The target is a bacterial N-acetyltransferase domain-containing protein.

Target sequence: MISLRSVAESDLRDVLRLNEASVPAVNSVDLQQMQWFAANAAHFRVAENNGRFAGFLVGMRPGTMYASPNYRWFCERYQDFGYIDRVAVAADAQRLGVATALYRDFDASLPRGVEVLTCEVNIEPPNESSMRFHEAFGFRTVGTQSLEHGRKEVALMAKERNR

Starting binder, the first parent: MEKLTPKEIIKKALEAANVDKFKNEDDKKELVEKVKELVEELEKTDSPEKVEDILLEIVEFVIDIGGNVDELEDLIAKYRKYYLNQ

The two are predicted to dock like this:
């Protein structure tokens, strides 16, 4: 049974371990960055499968000092949004609907007046599984961004929310 | 003129996933059993959003085994338009 709860400090080492196992689909961070997310992100939730850590999602709203170029790209173009900064599902929790549950939980946390969900998915290096999931979930590409002097490229994606 | 039931929609999703063509028979059995359980729980609730979540869980499964989700994406897009007004 999948259950969701707010992140606690005691979770951050498991979260970091999963984040680092998920590179390059998400960028590498350290524990200090995870602590910053726990203190400052609008939404930081963990998933459990029968009490065992199964995944996490970090979600942001506009108006923070978060320096990600992808987050800033959306801040420059949308007045309000829910930004999915990262999501990861444990290898032993695949096929259980954890990603869908995490995304639904974030969507449910947003005020009705917030009209879009946003994220980015790697084009280079390719992440076809993530791209297909996001397309199936209802995201569409609204831009692209070249990063790290052309070594990384992302699709910037948005989904209109049900109002 | 009759709407498809949640069971009929999910049966169409399994067809769109090409379950009968899975190379690994254990993957086929696992998905079919999972969907049976989800449908049994669905019969206890009348939620179009729950049907969408089941469809997305099928997508996650098919992606994980390296399968093709094109027909599933088409089905989900139609489901949203017809049953969720999206």
């Amino acid at each position: 049974m999948i259950s969701l709860r707010s992140v606690a400090e005691s979770d951050l080492r498991d979260v970091l371990r999963l984040n680092e196992a998920s590179v390059p689909a998400v960028n590498s961070v350290d524990l200090q960055q995870m602590q910053w997310f726990a203190a400052n992100a609008a939404h930081f939730r963990v998933a459990e499968n029968n009490g065992r850590f199964a995944g996490f999602l970090v979600g942001m709203r506009p108006g923070t000092m978060y320096a990600s170029p992808n987050y800033r790209w959306f801040c420059e173009r949308y007045q309000d949004f829910g930004y999915i900064d990262r999501v990861a599902v444990a290898a032993d929790a695949q096929r259980l609907g954890v990603a869908t549950a995490l995304y639904r939980d974030f969507d449910a946390s947003l005020p009705r007046g917030v009209e879009v969900l946003t994220c980015e998915v790697n084009i280079e290096p390719p992440n076809e599984s993530s791209m297909r999931f996001h397309e199936a979930f209802g995201f569409r590409t609204v831009g692209t961004q070249s990063l790290e002097h052309g070594r990384k490229e992302v699709a910037l994606m948005a989904k209109e929310r049900n109002r | 003129m009759e709407k498809l039931t949640p069971k009929e929609i999910i049966k169409k999703a399994l067809e769109a996933a090409n379950v009968d063509k899975f190379k690994n028979e254990d993957d086929k059995k696992e998905l079919v059993e999972k969907v049976k359980e989800l449908v049994e729980e669905l019969e206890k609730t009348d939620s179009p959003e729950k049907v969408e979540d089941i469809l997305l869980e099928i997508v996650e499964f098919v992606i994980d085994i390296g399968g093709n989700v094109d027909e599933l994406e088409d089905l989900i897009a139609k489901y949203r338009k017809y049953y969720l007004n999206q």

All structures and binding outcomes here are computed predictions, not experimental measurements.

If we swap in Phe61Asp, does the modelled binder hold onto the target any differently? Yes, it loses much of its hold. The binder's Phe61, in helix 3, rests against the target's Arg95. Aspartate keeps that contact and adds a salt bridge, but the binder's Leu56 leaves the target's Thr100, and its Glu60 loses contact with the target's Gly97 and the Thr100 backbone. The phenyl ring may help seat the helix in a way that a charge pair cannot. The parent stays.

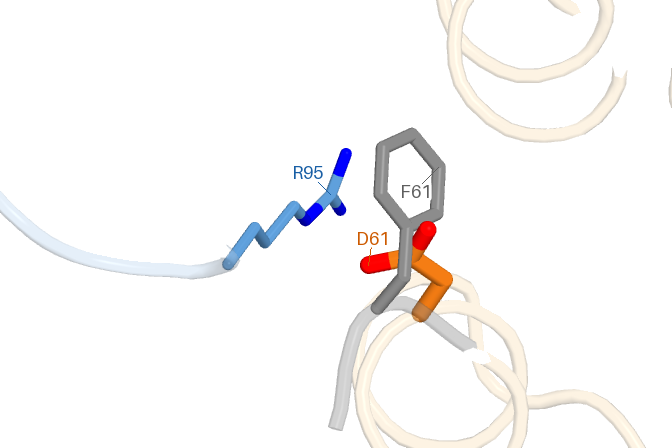
Phe61Asp beside the target's Arg95, with the old side chain gray, the new one orange and target residues blue. Throughout, dashed lines are the polar contacts of just the one model drawn; the text goes by what most predictions agree on, which may be fewer bonds.

Are Glu57Asp, Phe61Glu and Ile63His together a help or a hindrance to predicted binding? A large hindrance. In the parent, these helix 3 residues meet the target's Leu96 and Gly97, its Arg95, and its Ser129, Arg132 and Phe133, respectively. The variant cannot be placed reliably on the target, so its contacts are unknown, and it is dropped.

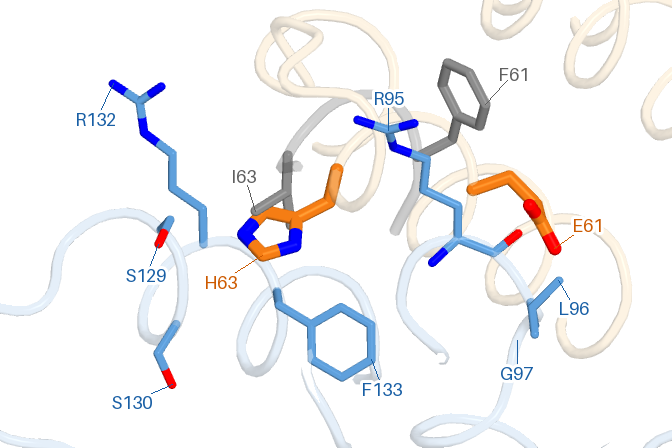
Ile63His and Phe61Glu near the target's Arg95, Ser129, Arg132 and Phe133.

Would Glu52Val, Phe61His, Ile65Glu and Asp70Thr be expected to raise or lower binding? Lower it sharply, so the parent stands. This trial removes the acids at 52 and 70 that pair with the target's Arg104 and Arg132, and puts polar groups in place of two hydrophobic ones near its Arg95. Either could be costly, but no dependable complex emerges to show which.

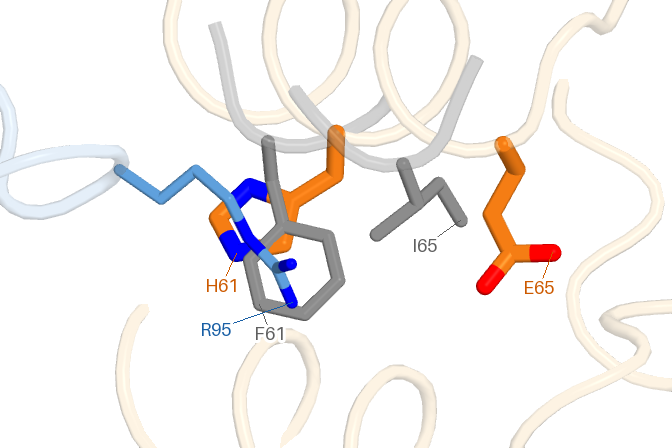
Phe61His and Ile65Glu beside the target's Arg95.

In the model, do Phe61Trp, Val69Trp and Asp70Gln tighten or loosen the complex? They loosen it greatly and are discarded. The parent's loop residue Val69 touches the target's Arg132, while Asp70 pairs with that arginine's charge. Glutamine gives up the pairing, and the tryptophans may crowd the target's Arg95 and Arg132, though the variant's placement is too uncertain to tell.

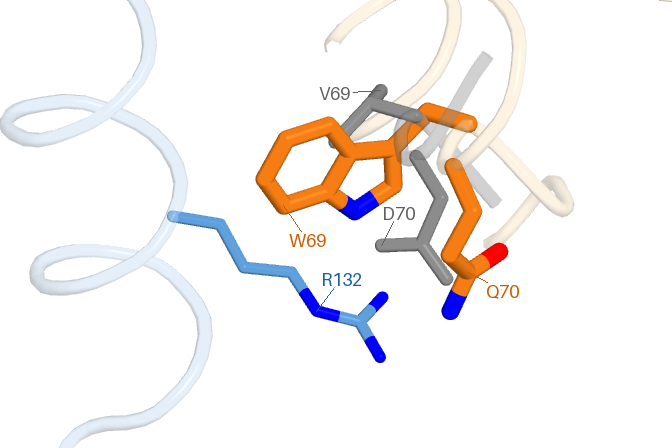
Val69Trp and Asp70Gln beside the target's Arg132.

Does Glu60Asp compromise predicted recognition of the target? Yes, severely. The binder's Glu60 lies against the target's Gly97 and Phe133 and hydrogen-bonds to both the backbone and side chain of Thr100. Aspartate has the same charge but is one carbon shorter. It makes neither bond and only grazes the target's Arg95 and Phe133, so reach appears essential here. Glu60 stays.

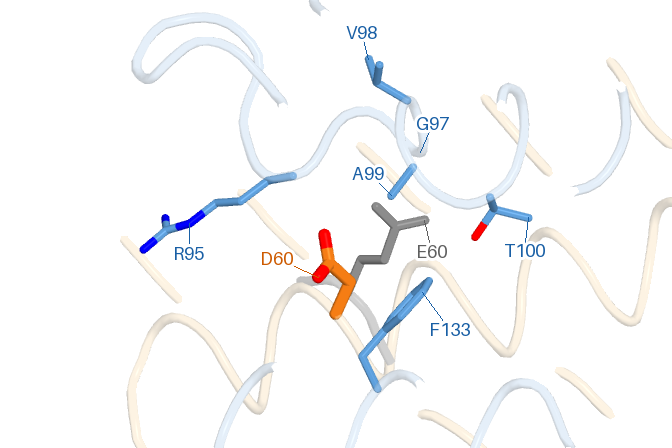
Glu60Asp among the target's Gly97, Val98, Ala99, Thr100 and Phe133.

With Leu56Tyr, Val59Phe and Val69Trp swapped in, does the predicted hold change? Yes, it becomes far weaker, and the parent is retained. The binder's Leu56 and Val59 both cover the target's Ala136, with Leu56 also reaching Thr100 and Phe137. Aromatic rings may be too large for this close fit or for position 69, but there is no trustworthy arrangement to confirm that.

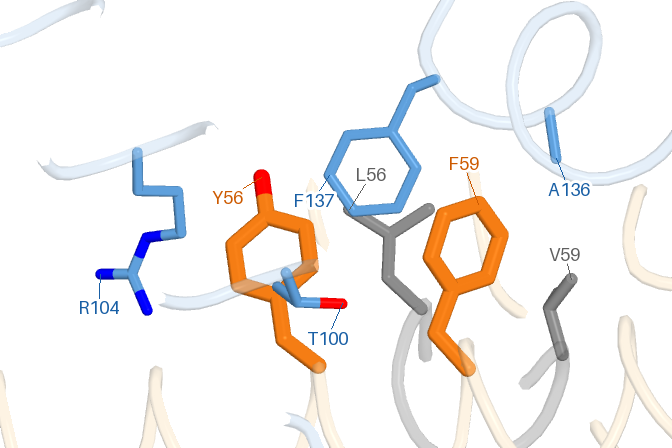
Leu56Tyr and Val59Phe near the target's Thr100, Ala136 and Phe137.

What is the computed verdict on Glu60Asp, Phe61Arg, Ile65Leu and Arg80Lys: help, hindrance or neither? A major hindrance, and none is kept. The binder finds no convincing position. Shortening Glu60 is already damaging alone, and Arg61 could add repulsion from the target's Arg95. Lysine at 80 may also fail to reproduce arginine's hydrogen bonds to the backbone of the target's Ala136 and Phe137.

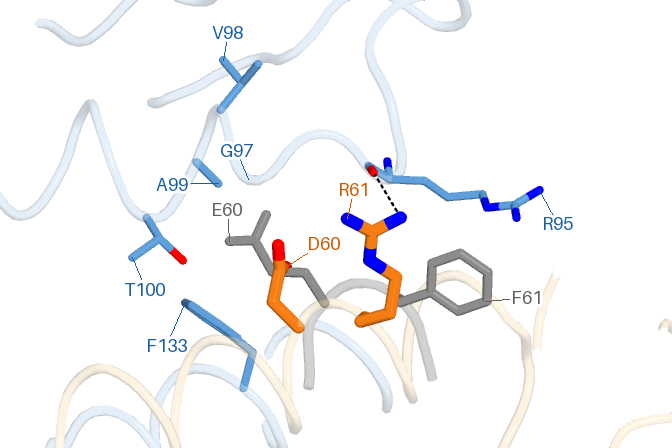
Glu60Asp and Phe61Arg near the target's Arg95, Thr100 and Phe133.

Relative to the parent, would Glu71Lys be expected to raise or lower binding? Neither; it would likely stay about the same. This helix 4 position has no lasting contact with the target in either form, which probably explains why reversing its charge matters so little. The parent keeps Glu71.

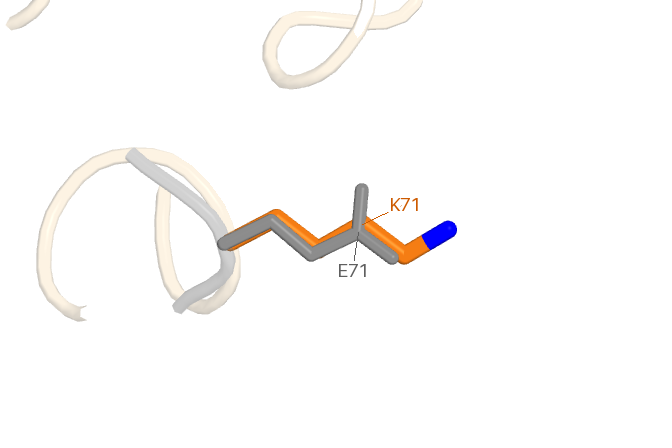
Glu71Lys, with no target residue close enough to draw.

Do Lys34His, Asp53Trp, Glu57Leu and Arg80Trp tighten or loosen the modelled complex? They loosen it and are set aside. Trp53 leans on the target's Thr100 and Arg104, but the salt bridges to Arg104 from binder positions 52 and 53 both vanish. His34 and Trp80 lose their predecessors' hydrogen bonds to the target backbone, and Leu57 only skims the surface. The contacts gained apparently cannot repay these losses.

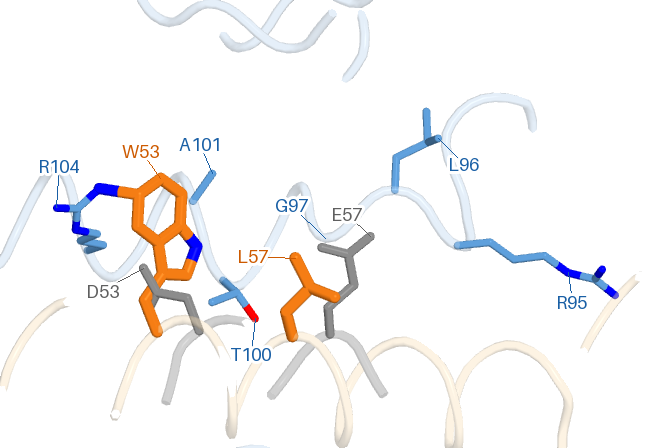
Asp53Trp and Glu57Leu near the target's Gly97, Thr100 and Arg104.

Does Glu57Gln compromise recognition in the model? No, recognition improves, and this becomes the parent. The neutral amide lies against the target's Gly97 and Thr100, where glutamate meets Leu96 and Gly97. The binder's Lys34 shifts its hydrogen bond from the backbone of the target's Arg95 to that of Leu96, and its Glu60 gains one to the target's Val98 backbone. A better fit along this stretch seems to outweigh losing the salt bridge from the binder's Asp64 to Arg95.

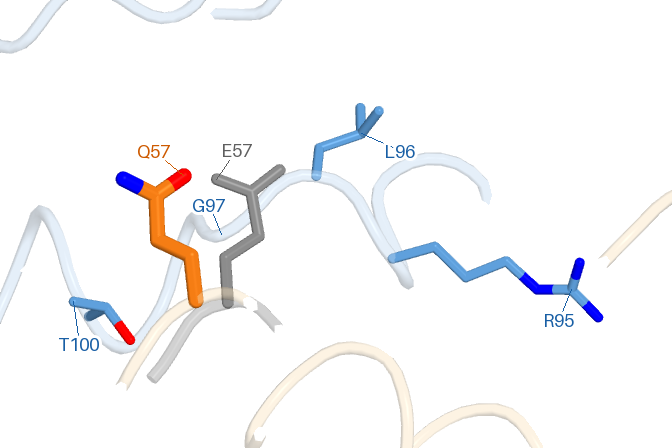
Glu57Gln beside the target's Leu96, Gly97 and Thr100.

If we swap in Glu52Tyr, is the binder predicted to hold on any differently? Yes, much more weakly, so Glu52 stays. Tyrosine touches the target's Arg104 and hydrogen-bonds to its Phe137 backbone, but forfeits the salt bridge to Arg104. Farther along helix 3, Glu60 loses contact with the target's Val98 and Ala99, suggesting that the charge pair helps position the whole helix.

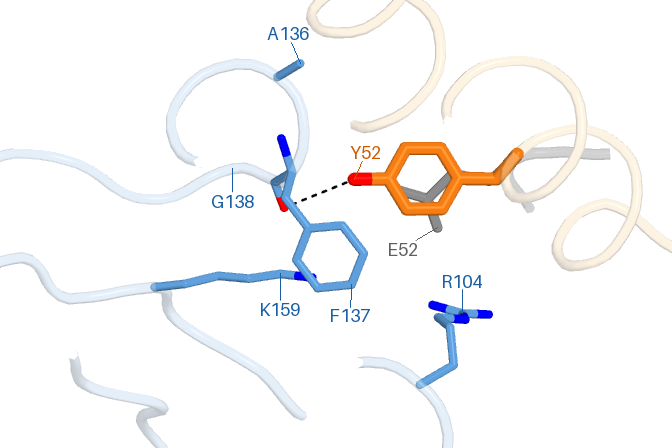
Glu52Tyr near the target's Arg104 and Phe137.

Do Glu30Ala, Ile63Leu and Val69Ile help or hinder predicted binding? They help, and all three carry forward. Ala30, in helix 2, gives up a salt bridge to the target's Arg95. Leu63 keeps contact with the target's Arg132 and Phe133 but leaves Ser129, while Ile69 meets Arg132 as valine does. These contacts do not explain the gain.

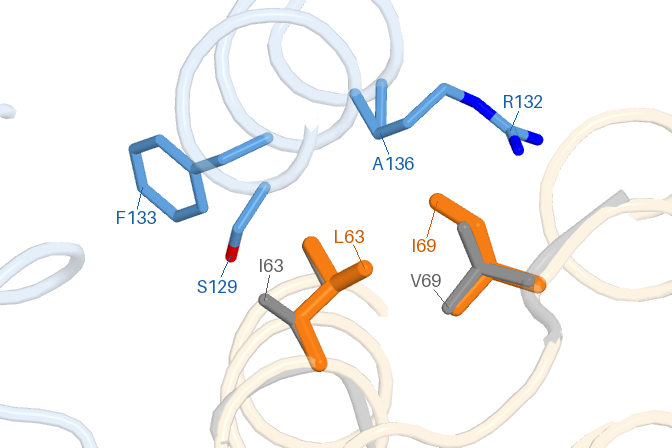
Ile63Leu and Val69Ile near the target's Ser129, Arg132 and Phe133.

Would Val19Pro, Lys34Phe, Ile69Val and Glu73Ile be expected to raise or lower binding? Raise it, most likely, making this the new parent. Phe34 replaces a backbone hydrogen bond with nonpolar contact to the target's Leu96. Ile73 surrenders a salt bridge to the target's Arg132, but nestles against Arg132 and Ala136 and removes a negative charge near its Glu135. Val69 still touches Arg132, and Pro19 makes no steady contact. Hydrophobic contact and reduced repulsion are plausible causes, though the trial isolates neither.

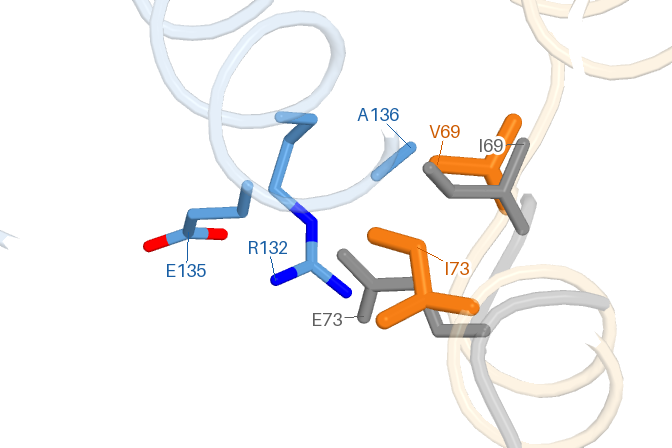
Glu73Ile and Ile69Val near the target's Arg132, Glu135 and Ala136.

In the model, does Asp70Asn tighten or loosen the complex? Neither; it is about unchanged. The salt bridge from helix 4 to the target's Arg132 becomes a hydrogen bond, so a neutral polar partner seems sufficient. The parent keeps Asp70.

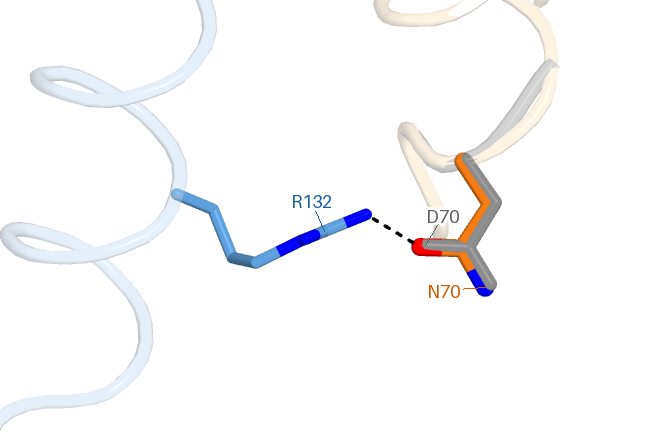
Asp70Asn beside the target's Arg132.

Do Phe34Lys, Gln57Asp and Ile73Leu compromise predicted recognition? Yes, recognition suffers, and the parent stands. Lys34 trades the ring's contact with the target's Leu96 for a backbone hydrogen bond, and the shorter Asp57 scarcely reaches the target's Gly97 and Thr100. Leu73 keeps isoleucine's partners, so the other two substitutions are likelier causes, though unproven.

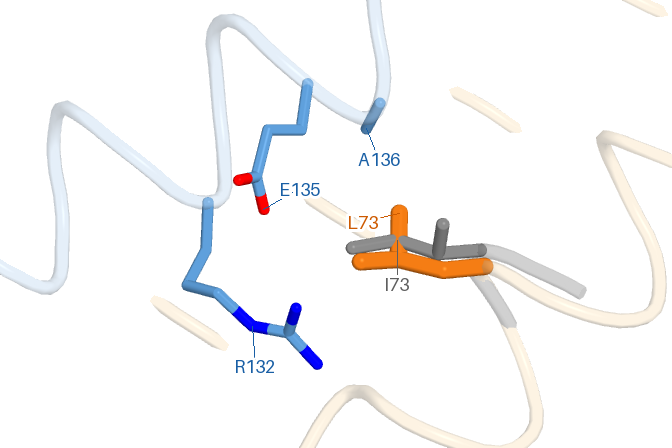
Ile73Leu near the target's Arg132, Glu135 and Ala136.

The best design overall, predicted to bind far better than the start, carries Val19Pro, Glu30Ala, Lys34Phe, Glu57Gln, Ile63Leu and Glu73Ile: MEKLTPKEIIKKALEAANPDKFKNEDDKKALVEFVKELVEELEKTDSPEKVEDILLQIVEFVLDIGGNVDELIDLIAKYRKYYLNQ

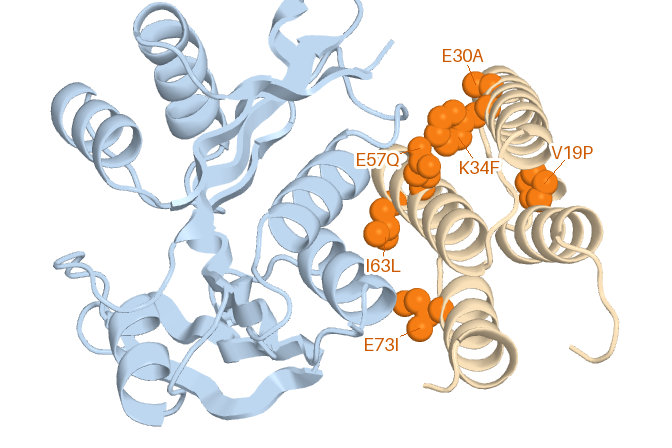
The final complex, with the target pale blue, the binder pale orange and side chains changed from the start as orange spheres.

The predictions favor a binder whose helix 3 carries the interface, centered on a glutamate at 60 long enough to hydrogen-bond to the target's Val98 to Thr100 backbone. They favor acids at 52 and 53 facing the target's Arg104, glutamine at 57, and Phe61 beside the target's Arg95, which the binder's Asp27 and Asp64 also engage. Moderate aliphatic side chains at 56, 59, 63, 69 and 73 suit the target helix spanning Arg132 to Phe137. Around this core, the preferred design has phenylalanine at 34 against the target's Leu96, arginine at 80 for backbone hydrogen bonds, and aspartate at 70, where asparagine serves about equally. Single substitutions argue against aspartate at 60 or 61 and tyrosine at 52. Combined trials warn, less certainly, against shortening residue 57, otherwise replacing Phe61, or putting bulky aromatics at 53, 56, 59, 69 and 80.